# Reading an antibody's interface with CyaY, side chain by side chain

Let's begin with a tryptophan. It sits on a beta strand of CyaY, the iron-sulfur cluster assembly protein of Photobacterium profundum, and offers its broad ring to an approaching antibody. The rest of the site includes small hydrophobic side chains, polar amides, a histidine and several positive charges.

Here is our target: MMNDTEFHKLVDHALMIIEEGIDESGADIESETTGNVLTLEFENRSQIVINRQEPLHELWLASKSGGYHFKYNNGEWHCTRSGEEFFALVKRECSVHAGETVDWS

And here is the starting antibody Fv: VH: QVQLQESGPGLVKPSQTLSLTCSFSGFSLSTSDVGMGWIRQPSGKGLEWLAHITWDGDTVYNPSLKSRLTISKDTSKNQVSLKITSVTAADTAVYFCARLLDRTESFDSWGQGTLVTVSS VL: DIQMTQSTSSLSASVGDRVTITCRASQSIGFNLNWYQQKPGKAVKLLIYWAFTLESGVPSRFSGSGSGTDYTLTISSLQQEDFATYFCQQALSISATFGQGTKLEIK

Co-folded model of the target and the binder:
């Protein structure tokens, strides 16, 4: 059973990967982390908000295309509804909001 | 077509357990895109969220009340229940159930509410 | 814990007035802000989600604005049926919190 300290470390790592990936991609995306929440803002002023829900040990992603909830399993974060992998979904959502392919290694 | 109806005891004595039931129709909690929540409102006061239950059975509680609250569901009956232990006069309120949408984190459909009075 | 503050508890207005109701979050919540309407003895109604988007069936005289921590609900031309209490709610955390409410009364 994952404890709260492990949960926060896994989330911090995931958010760091996103911030570094966005920088690597060269896309015009502003990122800011405040109060353990990562906000991505795009040129068109749309936002993706990535938060953590400690009571559930979940990562949450909110955008105007939908709200998505993720649980950690076997080294990866997966959507509770669809099973989609977290970083794949983040890249897809960023690409939609940016209007161009957003990808990183 | 979405309908929610709260039922409760009306009057409860201090120190007892308050039990509430929300019966709903027009949707199913077996879908992966909705949850149910309980919200209360003391007379002349604002709204206070109490608890949430998801389609897959995850529960979340208001931290200030967490030790006294239990939310549960019975999907075969389309019901969600809330228990509040060790009630006091401060628990006197109108109690609402409401459907919570995952997509917007909004309570898009509410019941009419049921008044519960805690009195000796 | 994210605190939501509606600094005005009561507001008087006349039919036809333009009315604004404000809400402040204790931290940035982005577009994750909802507005509700409550009339005595009635079920609470969702008016606006995602700070700006009207729920189906809500009259176009209602609008939402704001970002970050400061949000506004506007009724462009007040109607008799709009006298009610209005609540904001942050949607960033699953542990929902509501503003204290702003009661809109007839002048």
């Amino acid at each position: 059973m994952m404890n709260d300290t492990e949960f926060h470390k896994l989330v911090d790592h995931a958010l760091m990967i996103i911030e570094e990936g966005i920088d690597e991609s060269g896309a015009d995306i502003e990122s800011e982390t405040t109060g353990n929440v990562l906000t991505l803002e795009f040129e068109n002023r749309s936002q993706i908000v990535i938060n953590r829900q400690e009571p559930l040990h979940e990562l949450w992603l909110a955008s105007k295309s939908g709200g998505y909830h993720f649980k950690y399993n076997n080294g990866e974060w997966h959507c509770t509804r669809s099973g989609e992998e977290f970083f794949a979904l983040v890249k897809r959502e960023c690409s939609v909001h940016a209007g161009e392919t957003v990808d990183w290694s | 077509q979405v309908q929610l109806q709260e039922s409760g005891p009306g009057l409860v004595k201090p120190s007892q357990t308050l039990s509430l039931t929300c019966s709903f129709s027009g949707f199913s909690l077996s879908t992966s895109d909705v949850g149910m929540g309980w919200i209360r409102q003391p007379s002349g006061k604002g709204l206070e969220w109490l608890a949430h239950i998801t389609w897959d059975g995850d529960t979340v509680y208001n931290p200030s009340l967490k030790s006294r609250l239990t939310i549960s569901k019975d999907t075969s009956k389309n019901q969600v229940s809330l228990k509040i232990t060790s009630v006091t006069a401060a628990d006197t309120a109108v109690y609402f159930c409401a459907r919570l949408l995952d997509r917007t984190e909004s309570f898009d459909s509410w019941g009419q509410g049921t008044l519960v009075t805690v009195s000796s | 814990d994210i605190q939501m503050t509606q600094s005005t508890s009561s507001l008087s207005a006349s039919v036809g007035d333009r009315v604004t109701i404000t809400c402040r979050a204790s931290q940035s919540i982005g577009f994750n802000l909802n507005w509700y309407q409550q009339k005595p003895g009635k079920a609470v109604k969702l008016l606006i989600y995602w700070a700006f988007t009207l729920e189906s069936g809500v009259p176009s005289r209602f609008s939402g604005s704001g970002s970050g921590t400061d949000y506004t609900l506007t009724i462009s031309s007040l109607q008799q049926e709009d006298f009610a209490t209005y609540f904001c709610q942050q949607a960033l955390s699953i542990s929902a919190t509501f503003g204290q409410g702003t009661k809109l009364e007839i002048k």

Every structure and outcome here is computed rather than measured. Numbering runs sequentially along each chain, without an antibody numbering scheme.

In the starting model, heavy-chain Glu105 and light-chain Ile94 both meet that tryptophan, the target's Trp60. The heavy chain also reaches the target's Leu56, His69, Lys71 and Arg81, while the light chain covers strand residues such as Val37, Gln47 and Asn51 and extends to Lys64 in a loop. Each candidate makes one replacement in the best design so far, which we call the incumbent, and is compared with it.

## Heavy-chain Glu105Val

Should we make heavy-chain Glu105Val, predicted recognition of the target stays about the same. In CDR-H3, the glutamate rests against the target's Trp60 and hydrogen-bonds to His69. Valine only grazes the target's Asn51 and Gln53, and the antibody adopts a different pose, so the tie says little about the value of the original contacts. We keep the incumbent.

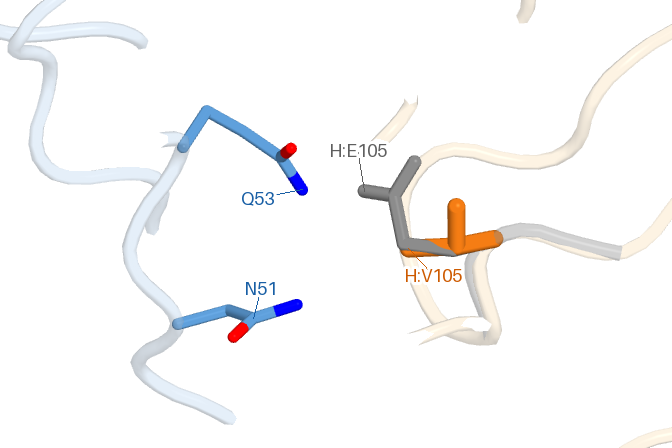
Heavy-chain Glu105Val, with the old binder overlaid on the new pose, the old side chain gray, the new one orange, and target Asn51 and Gln53 blue. Here and below, any dashes link polar atoms that lie close in one sampled model; the text counts only contacts that most of the models share.

## Light-chain Phe31Gly

Checked in silico, light-chain Phe31Gly looks like a large downgrade. This CDR-L1 phenylalanine lies against the target's Gln47, Ala62 and Ser63. Glycine removes the entire side chain, and the model no longer places the antibody reliably. Perhaps the ring provides packing that helps seat the light chain.

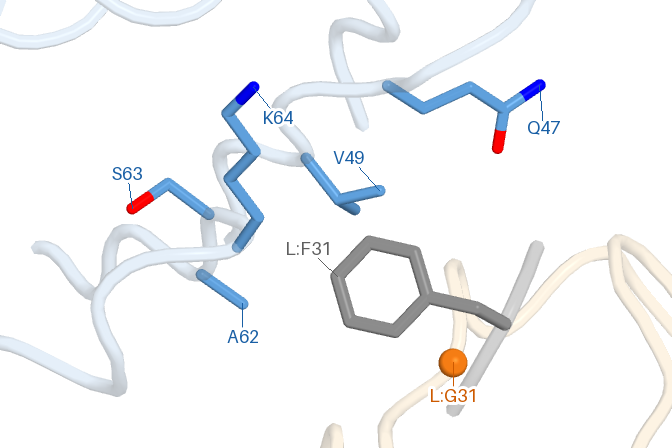
Light-chain Phe31Gly beside target Gln47, Val49, Ala62, Ser63 and Lys64.

## Light-chain Leu92Glu

Following light-chain Leu92Glu, the complex is predicted to be far less stable. The leucine, in CDR-L3, contacts the target's Val37 and Asn51, while its backbone hydrogen-bonds to Asn51 and Gln53. With glutamate, no dependable pose emerges. A likely cost is taking a charge out of water and setting it beside a valine.

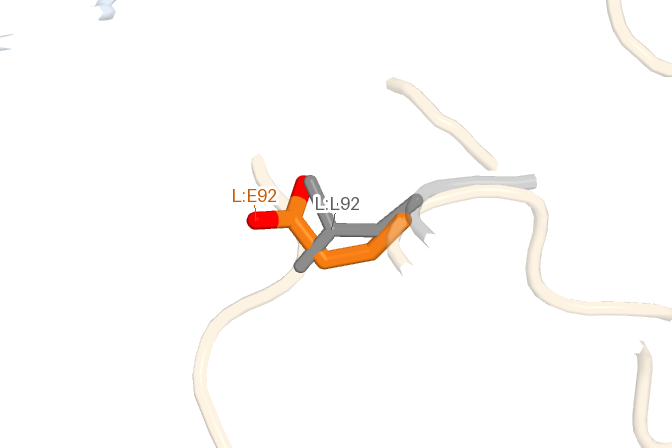
Light-chain Leu92Glu, with the old binder overlaid on the new pose.

## Light-chain Ile94Glu

Should we make light-chain Ile94Glu, recognition is expected to deteriorate sharply. In the same loop, isoleucine nestles against the target's Gln53 and Trp60 and makes a backbone hydrogen bond to Gln53. Glutamate leaves the docking uncertain. It has the same backbone groups, so I suspect the trouble is exchanging hydrocarbon for charge next to the tryptophan.

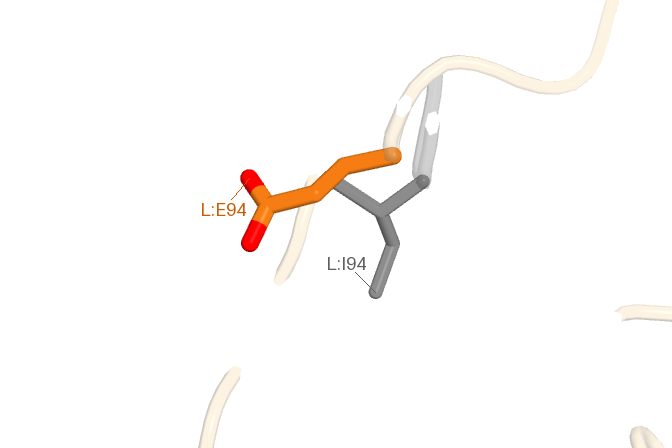
Light-chain Ile94Glu, with the old binder superimposed on the new pose.

## Heavy-chain Glu105Asn

In silico, heavy-chain Glu105Asn looks like a downgrade. Asparagine still touches the target's Trp60 but lacks glutamate's hydrogen bond to His69, and light-chain Ile94 loses its bond to target Gln53. New contacts, including a salt bridge from heavy-chain Asp33 to target Arg81, do not compensate. In this pose, the shorter side chain may simply fall short of the histidine.

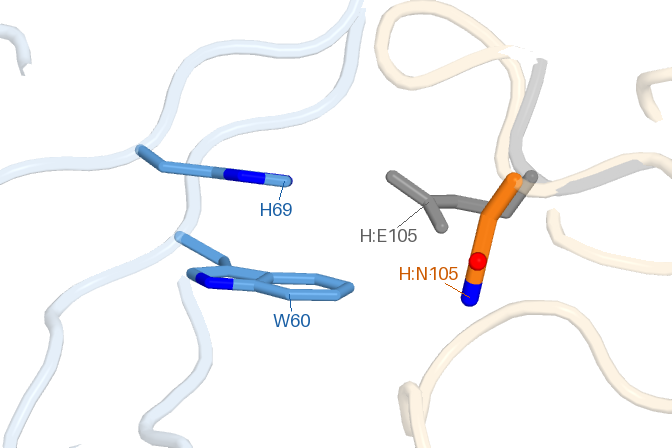
Heavy-chain Glu105Asn with target Trp60 and His69.

## Heavy-chain Thr59Ile

Following heavy-chain Thr59Ile, the modelled complex is about equally stable. Either side chain at this CDR-H2 position only brushes the target's Leu56, which may explain the indifference. Elsewhere, the heavy chain gains contacts with target Thr80 and Arg81 and loses one with Pro55. The incumbent stays.

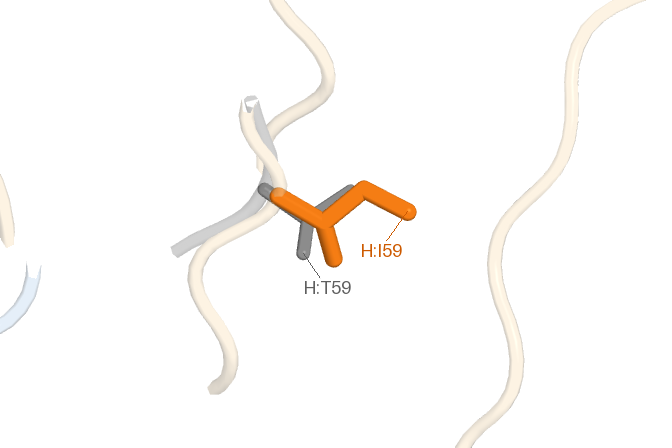
The old and new side chains of heavy-chain Thr59Ile.

## Heavy-chain Glu105Phe

Make heavy-chain Glu105Phe, and predicted recognition deteriorates severely. We might imagine a phenyl ring stacking on the target's Trp60, but the model finds no trustworthy arrangement. Phenylalanine cannot reproduce the hydrogen bond to target His69. Neither can the tolerated valine, however, so the ring's bulk is a plausible additional problem.

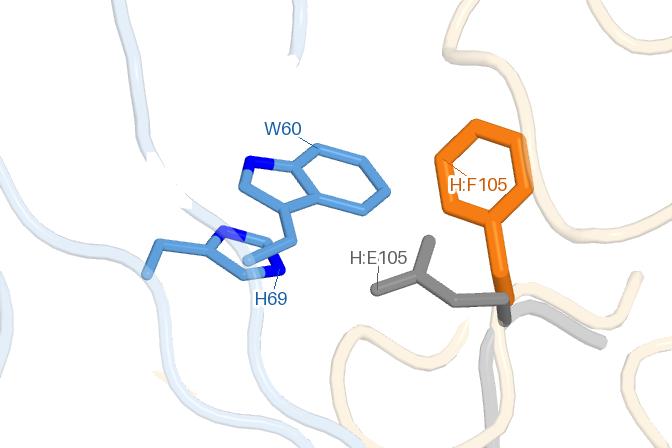
Heavy-chain Glu105Phe with target Trp60 and His69.

## Heavy-chain Ser32Trp

Checked computationally, heavy-chain Ser32Trp looks like a step down. Both the small serine and the large tryptophan contact the target's Arg81 from CDR-H1. Across the interface, the light chain picks up target Val49 and Pro55, but its Trp50 loses target Lys64. The added bulk may nudge the whole antibody, though the contacts give no clear cause.

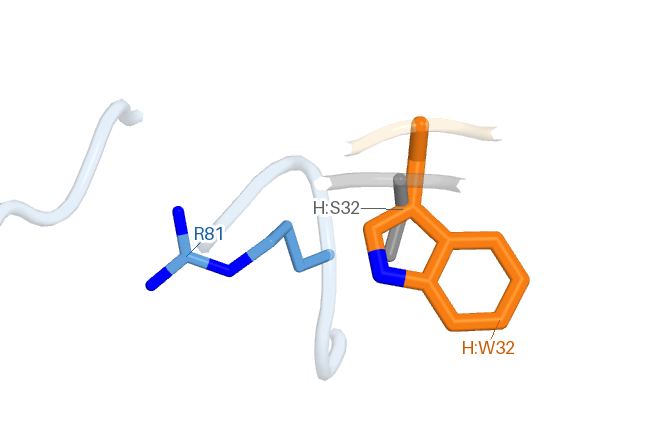
Heavy-chain Ser32Trp beside target Arg81.

## Heavy-chain Asp102Thr

After heavy-chain Asp102Thr, the complex is predicted to be less stable. This CDR-H3 aspartate leans on the target's His69 and forms a salt bridge with Arg81. Threonine scarcely reaches either, although heavy-chain Asp33 now pairs with the arginine. The branched side chain probably fits this spot less well.

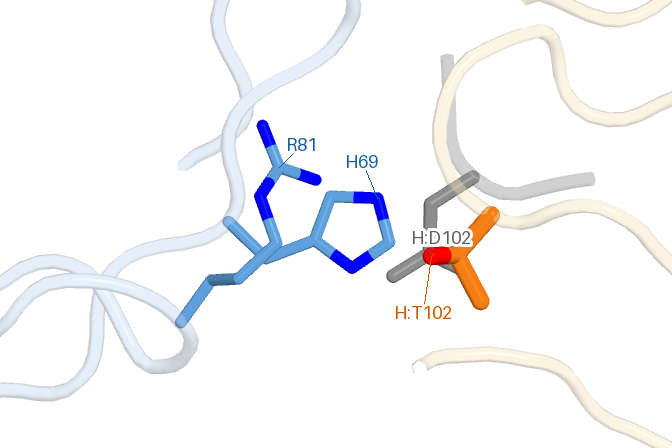
Heavy-chain Asp102Thr with target His69 and Arg81.

## Light-chain Phe31Glu

Should we make light-chain Phe31Glu, modelled recognition falls steeply. The ring's contacts with the target's Gln47, Ala62 and Ser63 disappear, and glutamate lies against Thr34 in a different pose. A flexible, charged side chain seems a poor substitute for a flat, nonpolar surface.

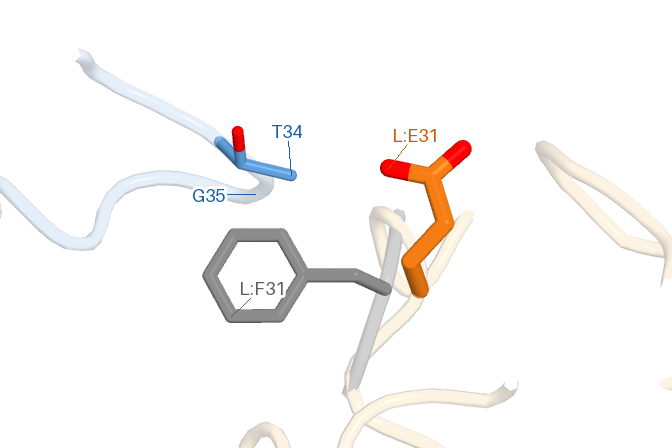
Light-chain Phe31Glu near target Thr34 and Gly35, with the old binder overlaid on the new pose.

## Light-chain Phe31Leu

In silico, light-chain Phe31Leu looks like a downgrade. Leucine is hydrophobic too, yet it retains only a glancing contact with the target's Gln47. Among other shifts, the heavy chain loses hydrogen bonds to target Gly67 and His69. Hydrophobicity alone appears insufficient here, and the ring's shape and reach probably matter.

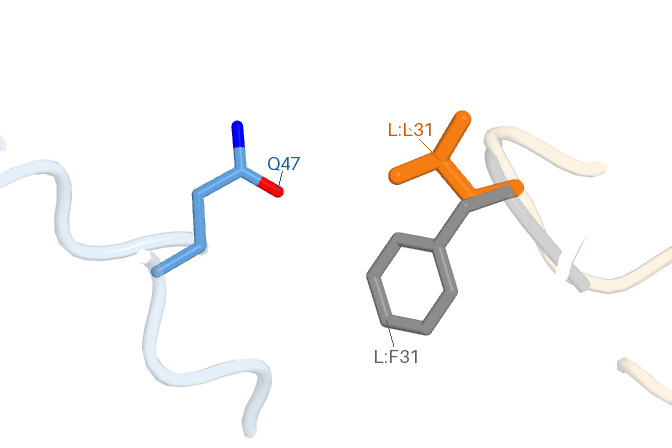
Light-chain Phe31Leu near target Gln47, with the old binder overlaid on the new pose.

## Light-chain Phe52Asp

Following light-chain Phe52Asp, the complex is predicted to be far more stable. The CDR-L2 phenylalanine hardly engages the target's Lys64, whereas aspartate forms a salt bridge with it. Giving that positive charge a partner plausibly explains the gain, which comes despite a lost backbone hydrogen bond between heavy-chain Arg103 and target Gly67. This candidate becomes the incumbent.

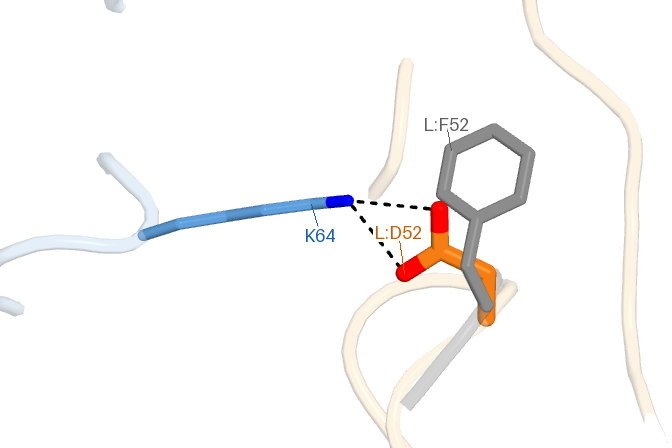
Light-chain Phe52Asp beside target Lys64.

## Light-chain Phe31Tyr

Should we make light-chain Phe31Tyr, recognition is expected to deteriorate. In our new incumbent, phenylalanine contacts the target's Gln47, Val49, Ala62, Ser63 and Lys64. Tyrosine keeps only Gln47 and Lys64, and new heavy-chain bonds to target Thr80 and Lys71 do not offset the loss. The added hydroxyl may keep the ring from settling closely.

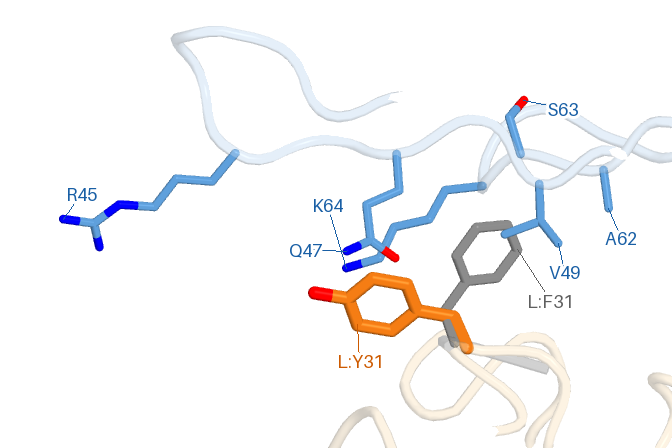
Light-chain Phe31Tyr among target Arg45, Gln47, Val49, Ala62, Ser63 and Lys64.

## Heavy-chain Asp33Gly

Checked in silico, heavy-chain Asp33Gly looks like a slight upgrade. This CDR-H1 position only skims the target's Arg81, before and after. Heavy-chain Asp102 gains packing against that arginine, while heavy-chain Val60 loses target Pro55. Glycine may give its neighbours room, but the contacts do not settle the question. We carry it forward.

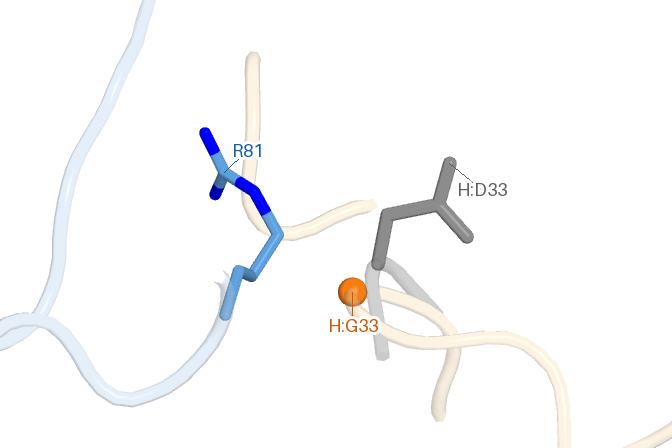
Heavy-chain Asp33Gly beside target Arg81.

## Heavy-chain Asp102Asn

With heavy-chain Asp102Asn, the computed complex is about as stable as before. Asparagine stays against the target's His69 but gives up both packing and the salt bridge with Arg81. Compare threonine, which also lets go of the histidine and fares worse: shape may count for more than charge here. The incumbent keeps aspartate.

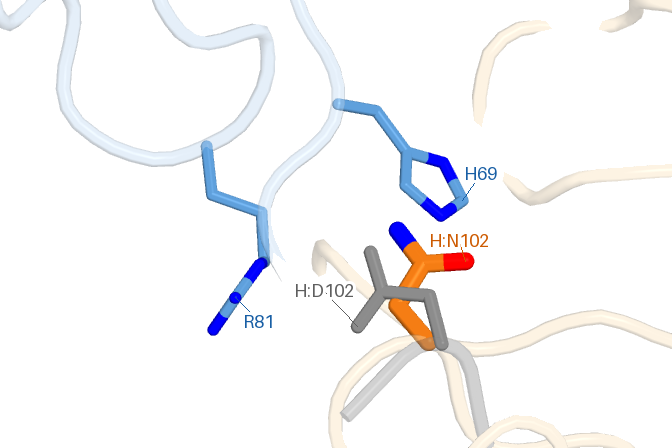
Heavy-chain Asp102Asn with target His69 and Arg81.

## Light-chain Gly30Tyr

Make light-chain Gly30Tyr, and predicted recognition improves slightly. Glycine in CDR-L1 just brushes the target's Gln47, whereas tyrosine spreads over Val37, Thr39 and Val49. These strand residues present methyl groups that an aromatic ring can cover, a likely source of the modest gain. Tyrosine joins the incumbent.

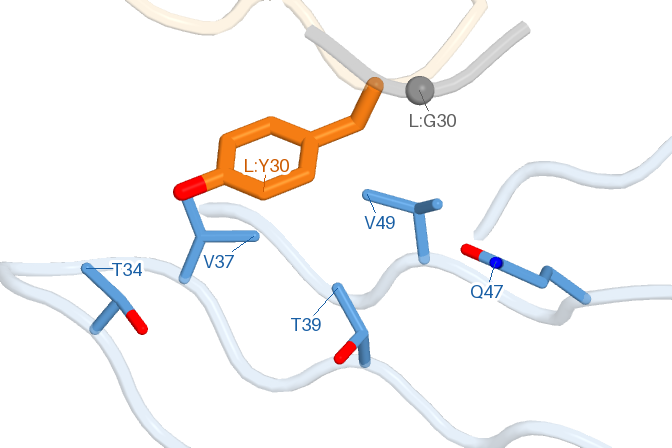
Light-chain Gly30Tyr with target Thr34, Val37, Thr39, Gln47 and Val49.

## Light-chain Trp50Asp

Computationally, light-chain Trp50Asp looks like a downgrade. Both residues touch the target's Lys64 from CDR-L2, but the new aspartate forms no salt bridge. Meanwhile, CDR-H3 contacts rearrange and light-chain Phe31 loses target Gln47. With light-chain Asp52 already available to the lysine, another acid may offer too little to repay the missing ring.

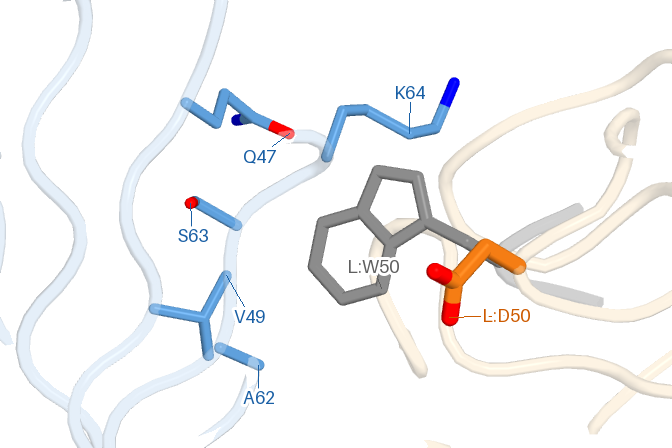
Light-chain Trp50Asp with target Gln47, Val49, Ala62, Ser63 and Lys64.

## Heavy-chain Asp102Asn, revisited

Following heavy-chain Asp102Asn, now alongside light-chain Tyr30, predicted stability is again about the same. In this incumbent, aspartate contacts the target's His69 and Arg81 without a salt bridge. Asparagine preserves both contacts and adds a hydrogen bond to His69, consistent with fit mattering more than charge. Aspartate stays.

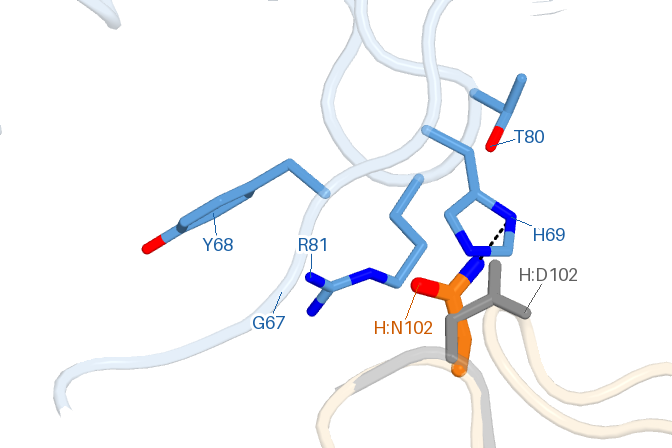
Heavy-chain Asp102Asn among target Gly67, Tyr68, His69, Thr80 and Arg81.

## Light-chain Trp50Tyr

Should we make light-chain Trp50Tyr, recognition is expected to continue essentially unaltered. Tyrosine maintains the contact with the target's Lys64 and also reaches Ala62 and Ser63. Taken with the aspartate result, this suggests that either aromatic ring gives the lysine a suitable surface to lie against. We retain tryptophan.

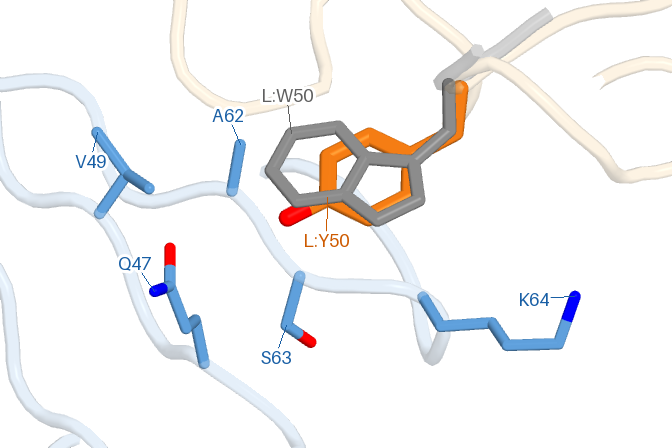
Light-chain Trp50Tyr with target Gln47, Val49, Ala62, Ser63 and Lys64.

## Light-chain Gly30Tyr and Phe52Asp with heavy-chain Asp33Gly

The best design overall combines these three replacements and is predicted to bind far better than the start, with a confidently modelled interface. Light-chain Phe52Asp supplies the large step, and the other two each add a slight one.

Here is its sequence: VH: QVQLQESGPGLVKPSQTLSLTCSFSGFSLSTSGVGMGWIRQPSGKGLEWLAHITWDGDTVYNPSLKSRLTISKDTSKNQVSLKITSVTAADTAVYFCARLLDRTESFDSWGQGTLVTVSS VL: DIQMTQSTSSLSASVGDRVTITCRASQSIYFNLNWYQQKPGKAVKLLIYWADTLESGVPSRFSGSGSGTDYTLTISSLQQEDFATYFCQQALSISATFGQGTKLEIK

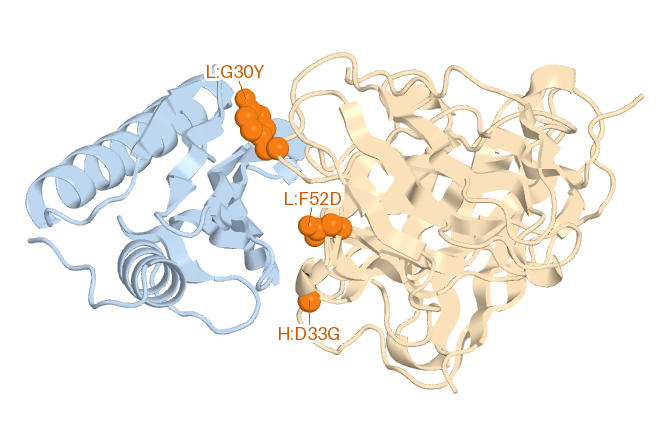
The whole final complex, with the target pale blue, the binder pale orange and side chains that differ from the start as orange spheres.

So what does CyaY want from a binder? On the light chain, the predictions favor aspartate at 52 to pair with the target's Lys64, with tryptophan or tyrosine at 50 alongside. They favor phenylalanine at light-chain 31, near target Gln47, and more mildly tyrosine at light-chain 30, over target Val37, Thr39 and Val49. They also favor keeping light-chain Leu92 and Ile94, which combine hydrophobic side chains with backbone hydrogen bonds in the region of the target's Asn51, Gln53 and Trp60.

On the heavy chain, the predictions favor aspartate or asparagine at 102, against the target's His69, and small residues at 32 and 33, near its Arg81. Heavy-chain Glu105 suits target Trp60 and His69 in this pose, although valine ties in another. Heavy-chain Asp58 forms a salt bridge with target Lys71, but no candidate tests its importance.

The predictions argue most strongly against glutamate at light-chain 31, 92 or 94, glycine at light-chain 31, and phenylalanine at heavy-chain 105. They also disfavor leucine or tyrosine at light-chain 31, aspartate at light-chain 50 and, on the heavy chain, tryptophan at 32, threonine at 102 and asparagine at 105. The approach they favor is to add charge where a poorly engaged side chain faces an opposite charge, and to preserve the nonpolar shapes that already fit.